# Reviewing a minibinder interface with a Sphingomonas protein

The target is a chalcone isomerase domain-containing protein from Sphingomonas.

Target sequence: MLGLLIAASVAASNPGWAKFSRQTIGIGPTVTIGRFDEKGTKRSIHWFRFQEDVRVQKDKARTLWADSRNCPAVRTALDALSDVRFGVQAPPDRNDGPVVIQLDGVGYTFENRLAFGPGKEIVSIYARERSPLAIWIDATLDGLKPCWSETAPEQ

Starting binder: MSLEEEVREIEKEAIYLLMRAVKKKQPGFDPSDFVIEAGGPENVPPGDVDIDENDPDYKRFERLVEELKEKTSPEYVDRLVNQALSKIAERQ

Here is the predicted structure of the unmutated complex.
Amino acid sequence: MLGLLIAASVAASNPGWAKFSRQTIGIGPTVTIGRFDEKGTKRSIHWFRFQEDVRVQKDKARTLWADSRNCPAVRTALDALSDVRFGVQAPPDRNDGPVVIQLDGVGYTFENRLAFGPGKEIVSIYARERSPLAIWIDATLDGLKPCWSETAPEQ
Amino acid sequence: MSLEEEVREIEKEAIYLLMRAVKKKQPGFDPSDFVIEAGGPENVPPGDVDIDENDPDYKRFERLVEELKEKTSPEYVDRLVNQALSKIAERQ
């Protein structure tokens, strides 16, 4: 008798430890970052899960995956993330020209769970174009383009 | 037409109605002091703007805000509206 040994894939609902988005008009894909320890080796495997915003696609939202076993861009992105800094901005200059109301454009978000304290705390950051976070998100999405797979990582 | 183009037209109409309502309450308010540019709304607290809540232009503005929330997201629309109110409050 042959027992069927099935590795558990990362669940599409797994919340990971971080989430970011690149949004136009408040709509855009969400990327979740997580990890697991590989059986046998105890090596940490990092994964990114891309979920397209269903409001944009009339067909079907797609879920795509990349992980550090097959995609060096995953590790590159995580190494670069540790260097992202959030500086204090100078107050905007006042001027006598027209008052500008900014609409549309590209917005960037990043959320992570803090490791401190007894509860799960979420730090959420919103940034606009050209910020260090925006640069990191754009570079990360560009680097991951060749890595996306429809197959969830097997743990 | 694209969702982005549709949203943009609704955003412009909403801002226009808001400013028209403000001008009815504050005749010295000058909508021509304002321009709209792409760039993503700032995440700022709303301003305190003197508006007649029963003004038909304001009521229509509120309906367009609800339509925008349905087509996009509440967080985005809140930033859009709060930024507009903040900048109007600075000029009233």

All structures and binding outcomes here are computed predictions, not laboratory measurements.

## The binder's strand, adjoining loop and flanking helices

A38S+G40A is predicted to be helpful and becomes the running best. In the loop after the binder's strand, Ala38 only grazes the target, whereas Ser38 hydrogen-bonds to target Asp104. Ala40 trades glycine's backbone bonds with target Leu103 and Asp104 for packing against Gly105 and Arg128. Binder Gly39 gains a backbone bond to target Gly105, while binder Glu42 loses its salt bridge to Arg128. The loop may sit more snugly, though neither change can take sole credit.

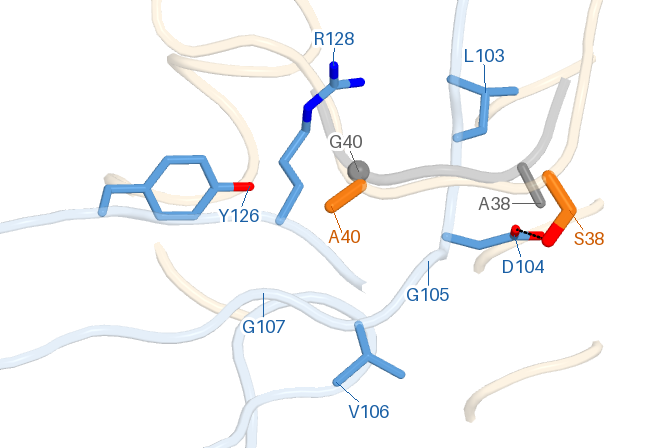
G40A and A38S near target Asp104, Gly105 and Arg128, with old side chains gray, new ones orange and target residues blue. These views use one predicted model apiece and draw its polar contacts as dashes; the text goes by what most predictions agree on, which may be fewer bonds.

E4W+E37Y is predicted to be harmful and is dropped. On the binder's first helix, Trp4 keeps glutamate's contacts with target Thr24 and Ile25 and adds Val56. On its strand, Tyr37 retains the packing on target Val100 and backbone bonds to Ile101 and Leu103. These contacts do not explain the setback.

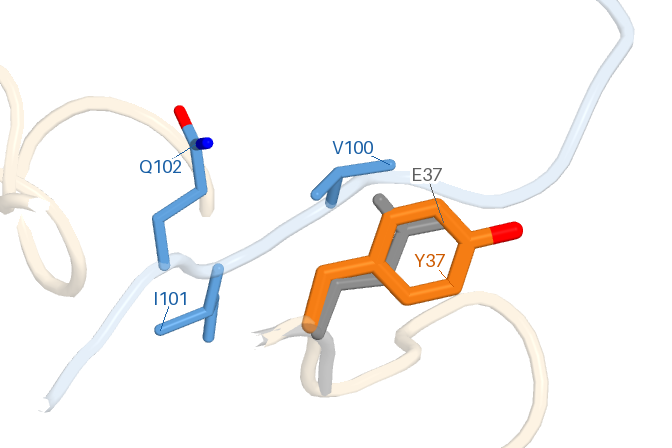
E37Y beside target Val100, Ile101 and Gln102.

For E37D+A40L+R79K, the predicted effect is very harmful. In the running best, binder Glu37 lies against target Val100, Ala40 against target Gly105 and Arg128, and third-helix Arg79 against target Tyr126. The variant cannot be placed reliably, so its contacts are unknown. Aspartate's poor fit to strands or leucine's bulk in the loop could be responsible.

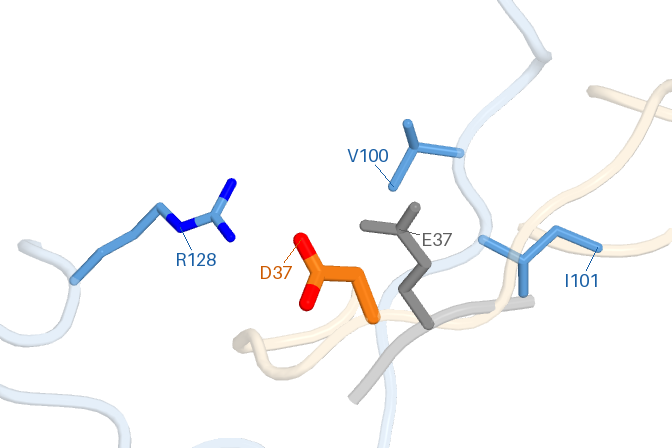
E37D with target Val100, Ile101 and Arg128.

F34Y+Q83R is also predicted to be very harmful. Binder Tyr34, on the strand, covers target Val99 and Ile101 as phenylalanine does. On the third helix, Arg83 keeps glutamine's bond to the target Gln102 backbone and gains a salt bridge to Asp104, but stops packing on Ile101. Binder Arg8 exchanges its own Asp104 salt bridge for a bond to that residue's backbone, and Ala40 leaves target Gly105. The arginines may compete, or the added hydroxyl may suit its nonpolar surroundings poorly.

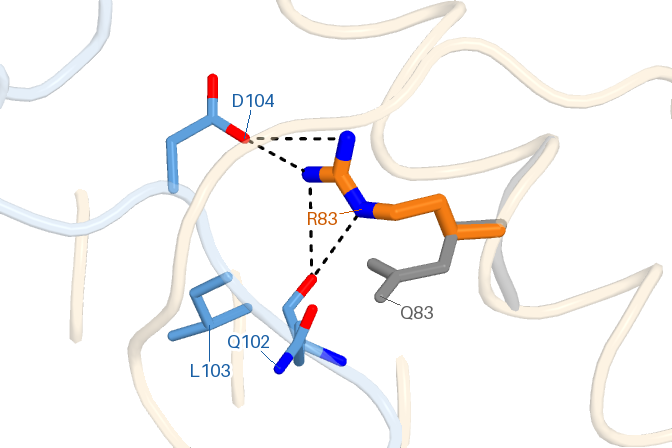
Q83R near target Gln102, Leu103 and Asp104, with the old binder overlaid on the new pose.

N43D+D48E+S73T, all in binder loops, is predicted to be harmless, with no clear gain, and is not kept. Asp43 rests on target Tyr126 as asparagine does, position 48 still makes no lasting contact, and position 73 still only brushes target Gly26 and Arg55. Binder Thr72 loses contact with target Ile27 at no evident net cost.

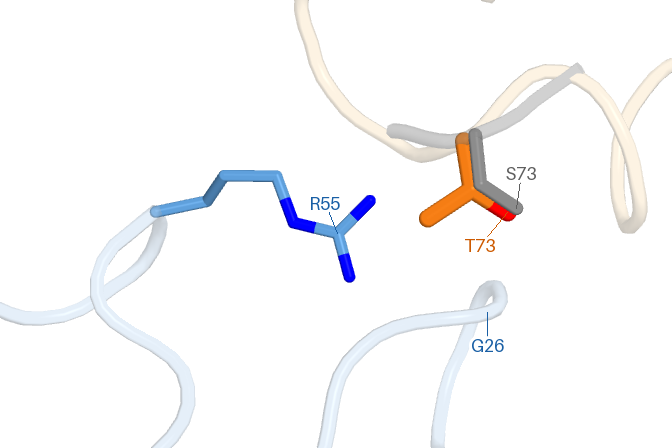
S73T beside target Gly26 and Arg55.

The pair E37I+Y76N is predicted to be very harmful. Beforehand, binder Glu37 pairs with the target strand, while third-helix Tyr76 covers target Ile25 and Gly26 and hydrogen-bonds to the Asp104 backbone. No trustworthy arrangement emerges for the variant. Isoleucine generally suits strands, making the lost aromatic ring a plausible cause, although Glu37 may matter too.

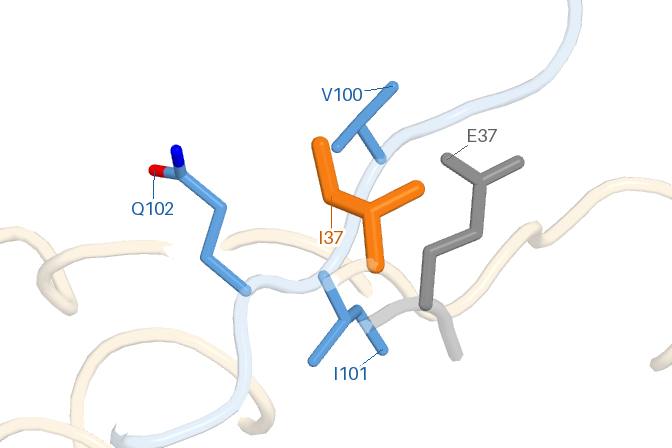
E37I alongside target Val100, Ile101 and Gln102.

## Around target Ile25, Ile101 and Asp104

On its own, E4K is predicted to be helpful, and it joins the running best. Binder Lys4 preserves the first helix's packing on target Thr24 and Ile25 and also reaches Asp104. Replacing a negative charge with a positive one near that aspartate probably improves the electrostatics, although no salt bridge from Lys4 is modelled.

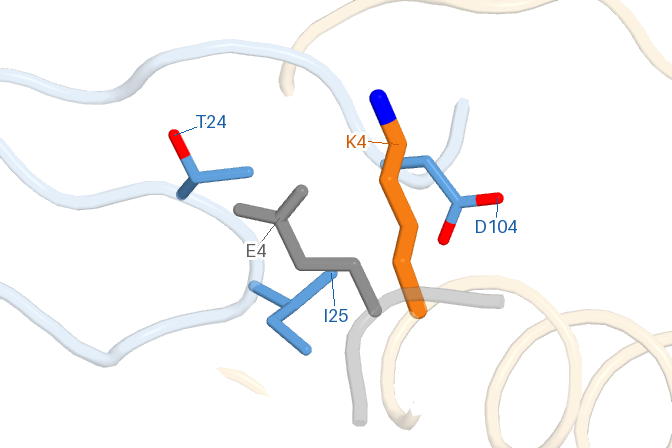
E4K with target Thr24, Ile25 and Asp104.

Against this new running best, D33E+Y76F+R79I is predicted to be harmful. Binder Glu33, just before the strand, keeps the backbone bond to target Val99, and Ile79 still meets target Tyr126. Phe76 retains the packing on target Ile25 and Gly26 but lacks the hydroxyl that bonds to the Asp104 backbone; binder Gly39 gains a backbone bond to that residue. The cost cannot be assigned to any one change.

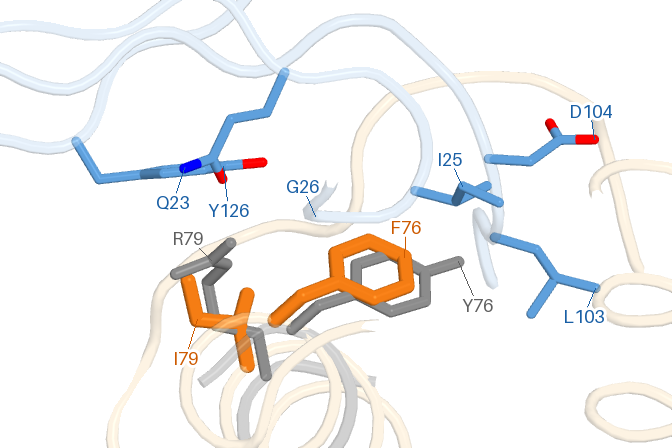
Y76F and R79I among target Ile25, Gly26, Asp104 and Tyr126.

A84V is predicted to be harmless, leaving the design about level, and is not adopted here. Alanine on the binder's third helix scarcely reaches target Ile101, while the larger valine packs against it. There appears to be room for this extra hydrophobic contact, but alone it brings no clear benefit.

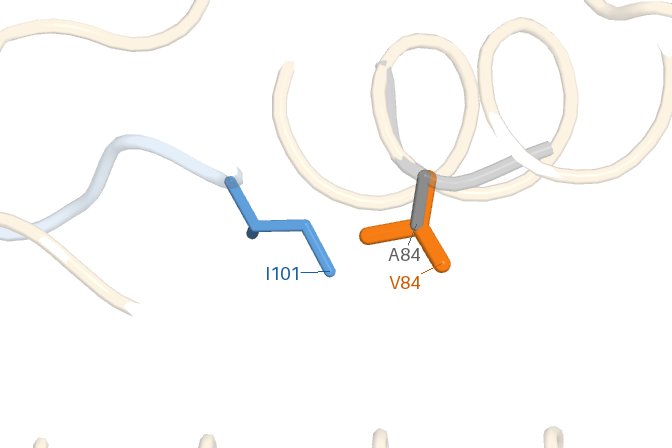
A84V next to target Ile101.

Together, I15V+A40S+Y76F is predicted to be very harmful. Shortening first-helix Ile15 to valine largely withdraws it from target Ile101. Binder Ser40 keeps alanine's contacts and adds a bond to the target Val106 backbone. Phe76 again loses the bond to target Asp104, while binder Ser38 and Gly39 both bond to that residue. The added hydrogen bonds may fail to repay lost packing or the cost of stripping water from serine.

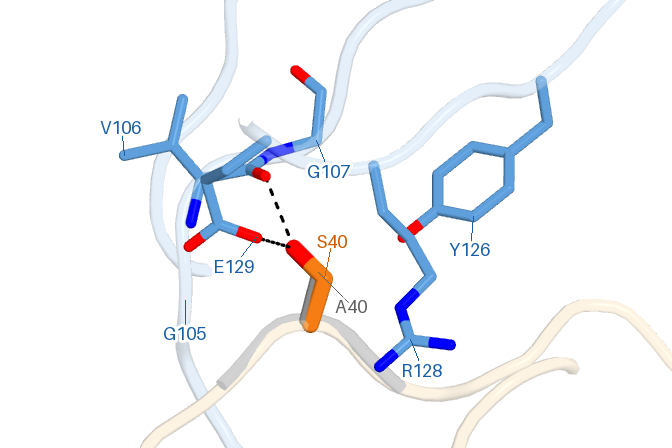
A40S near target Gly105, Val106 and Arg128.

D33L+T72I is predicted to be harmful. Binder Leu33 maintains the backbone bond to target Val99. On the second helix, Ile72 keeps threonine's packing on target Ile25 and adds Ile27, but its backbone no longer bonds to Arg55. That loss may matter, as may removing Asp33's charge from a loop.

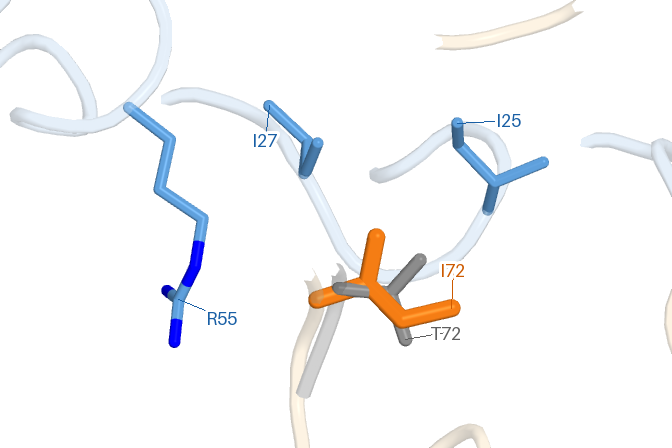
T72I with target Ile25, Ile27 and Arg55.

## Packing along the target strand and beside Gly26

With I36R+L80I, the predicted effect is harmful. Binder positions 36, on the strand, and 80, on the third helix, touch target Leu103 both before and after. Binder Ile15 even gains contact with Leu103, and Ser38 bonds to target Asp104. The penalty may come from placing a charge against a hydrophobic patch, or from putting β-branched isoleucine in the helix.

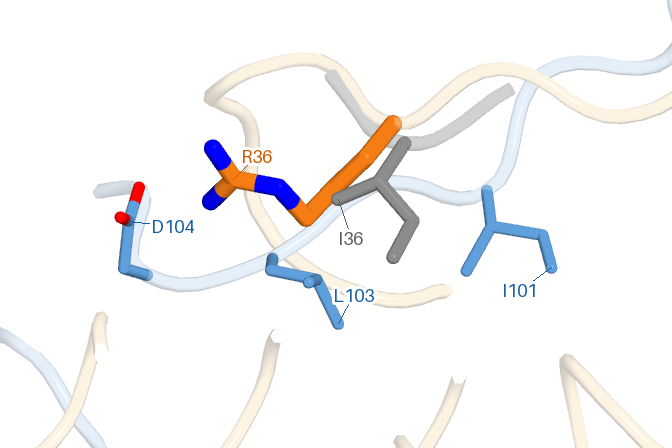
I36R beside target Ile101, Leu103 and Asp104.

L3M+Y76H is predicted to be very harmful. Position 3, on the binder's first helix, makes only glancing contact with either side chain. Binder His76 still lies on target Ile25 and Gly26 but loses tyrosine's bond to the Asp104 backbone. Its smaller, more polar ring is the likelier culprit, though the change is not isolated.

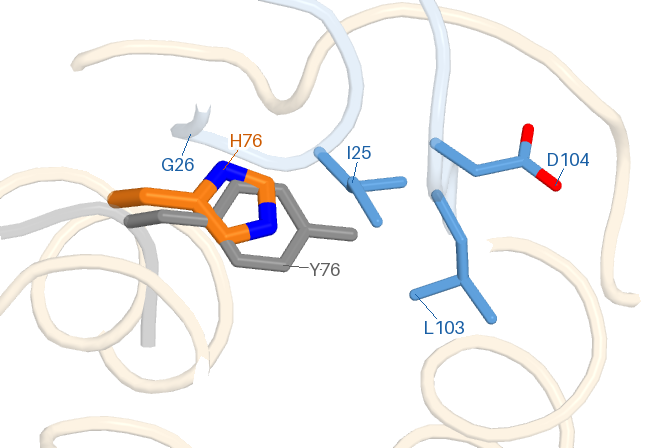
Y76H near target Ile25, Gly26 and Asp104.

The single change Y76D is predicted to be very harmful. Binder Tyr76 spans target Ile25, Gly26 and Asp104, whereas the aspartate variant has no dependable docked position. The likely reason is that it removes a broad packing surface and brings a negative charge close to target Asp104.

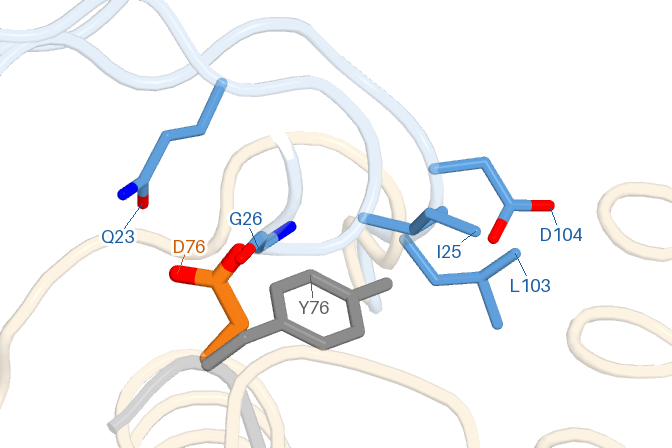
Y76D near target Ile25, Gly26 and Asp104, with the variant overlaid on the earlier design's pose.

I36L+Y76F+A84V is predicted to be helpful, and all three changes are carried forward. Binder Leu36 reaches target Ile101 as well as Leu103, and Val84 also closes on Ile101. Phe76 keeps the ring's packing while giving up the bond to target Asp104. Binder Glu37 and Gly39 gain hydrogen bonds to target Gln102, and Gly39 adds a backbone bond to Asp104.

Because A84V alone is neutral and Y76F also occurs in losing variants, I36L or the combined repacking around target Ile101 is a reasonable but unproven explanation. The tyrosine hydroxyl is dispensable in this setting.

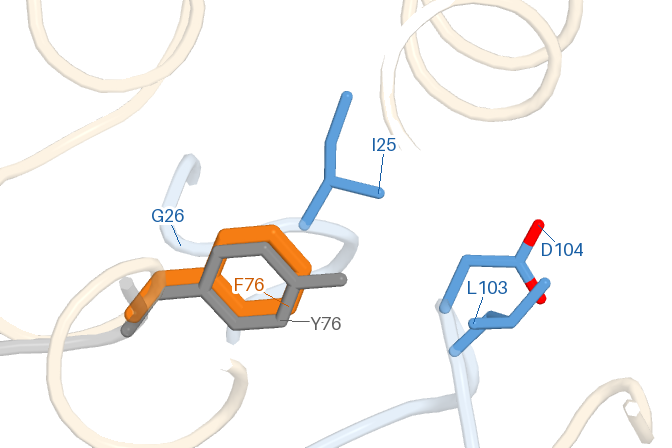
Y76F with target Ile25, Gly26, Leu103 and Asp104.

V7N+V35W+V84M is predicted to be very harmful and is discarded. In the running best, first-helix Val7 touches target Ile25, strand Val35 lies on target Pro98 and Val100 while pairing with the target backbone, and Val84 meets target Ile101. The variant's placement is too uncertain to give contacts. Polarity at binder position 7 or excess bulk at 35 or 84 could each disrupt the fit.

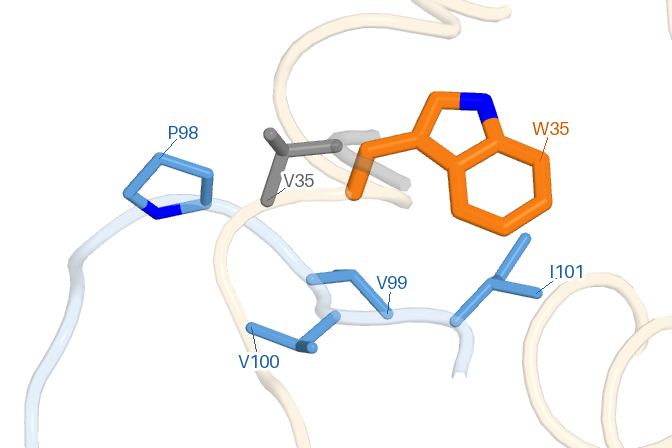
V35W beside target Pro98 through Ile101, with the variant overlaid on the earlier design's pose.

## The whole interface

The best design overall carries E4K+I36L+A38S+G40A+Y76F+A84V. Its interface is confidently modelled and predicted to be far better than the starting one.

Final binder: MSLKEEVREIEKEAIYLLMRAVKKKQPGFDPSDFVLESGAPENVPPGDVDIDENDPDYKRFERLVEELKEKTSPEFVDRLVNQVLSKIAERQ

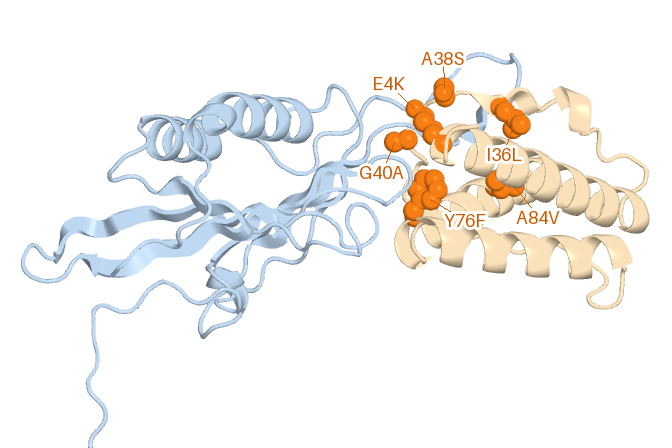
The final complex, with the target pale blue, the binder pale orange and side chains that differ from the start shown as orange spheres.

The predictions favor a binder whose residues 33 to 39 pair backbone to backbone with target Val99 through Gly105. Hydrophobic side chains surround that pairing: binder Phe34, Leu36, Leu80 and Val84 cover target Val99, Ile101 and Leu103, while binder Val35 covers Pro98 and Val100. Binder Glu37 and Gln83 bond to target Gln102 and are worth retaining, although their replacements lose only alongside other changes.

Around target Ile25, the favored design places Val7, Thr72 and a largely nonpolar aromatic ring, phenylalanine or tyrosine, at position 76. It offers positive charge to target Asp104 through Lys4 and Arg8, and keeps its loop small at Ser38, Gly39 and Ala40.

The clearest thing to avoid is aspartate at binder position 76. Evidence from combined changes also argues against asparagine or histidine there, arginine at 36 or 83, a shorter side chain at 15, polarity at 7, and enlarging Val35, Ala40 or Val84. Extra contacts alone are a poor guide, since several variants gain them and are still predicted to bind less well.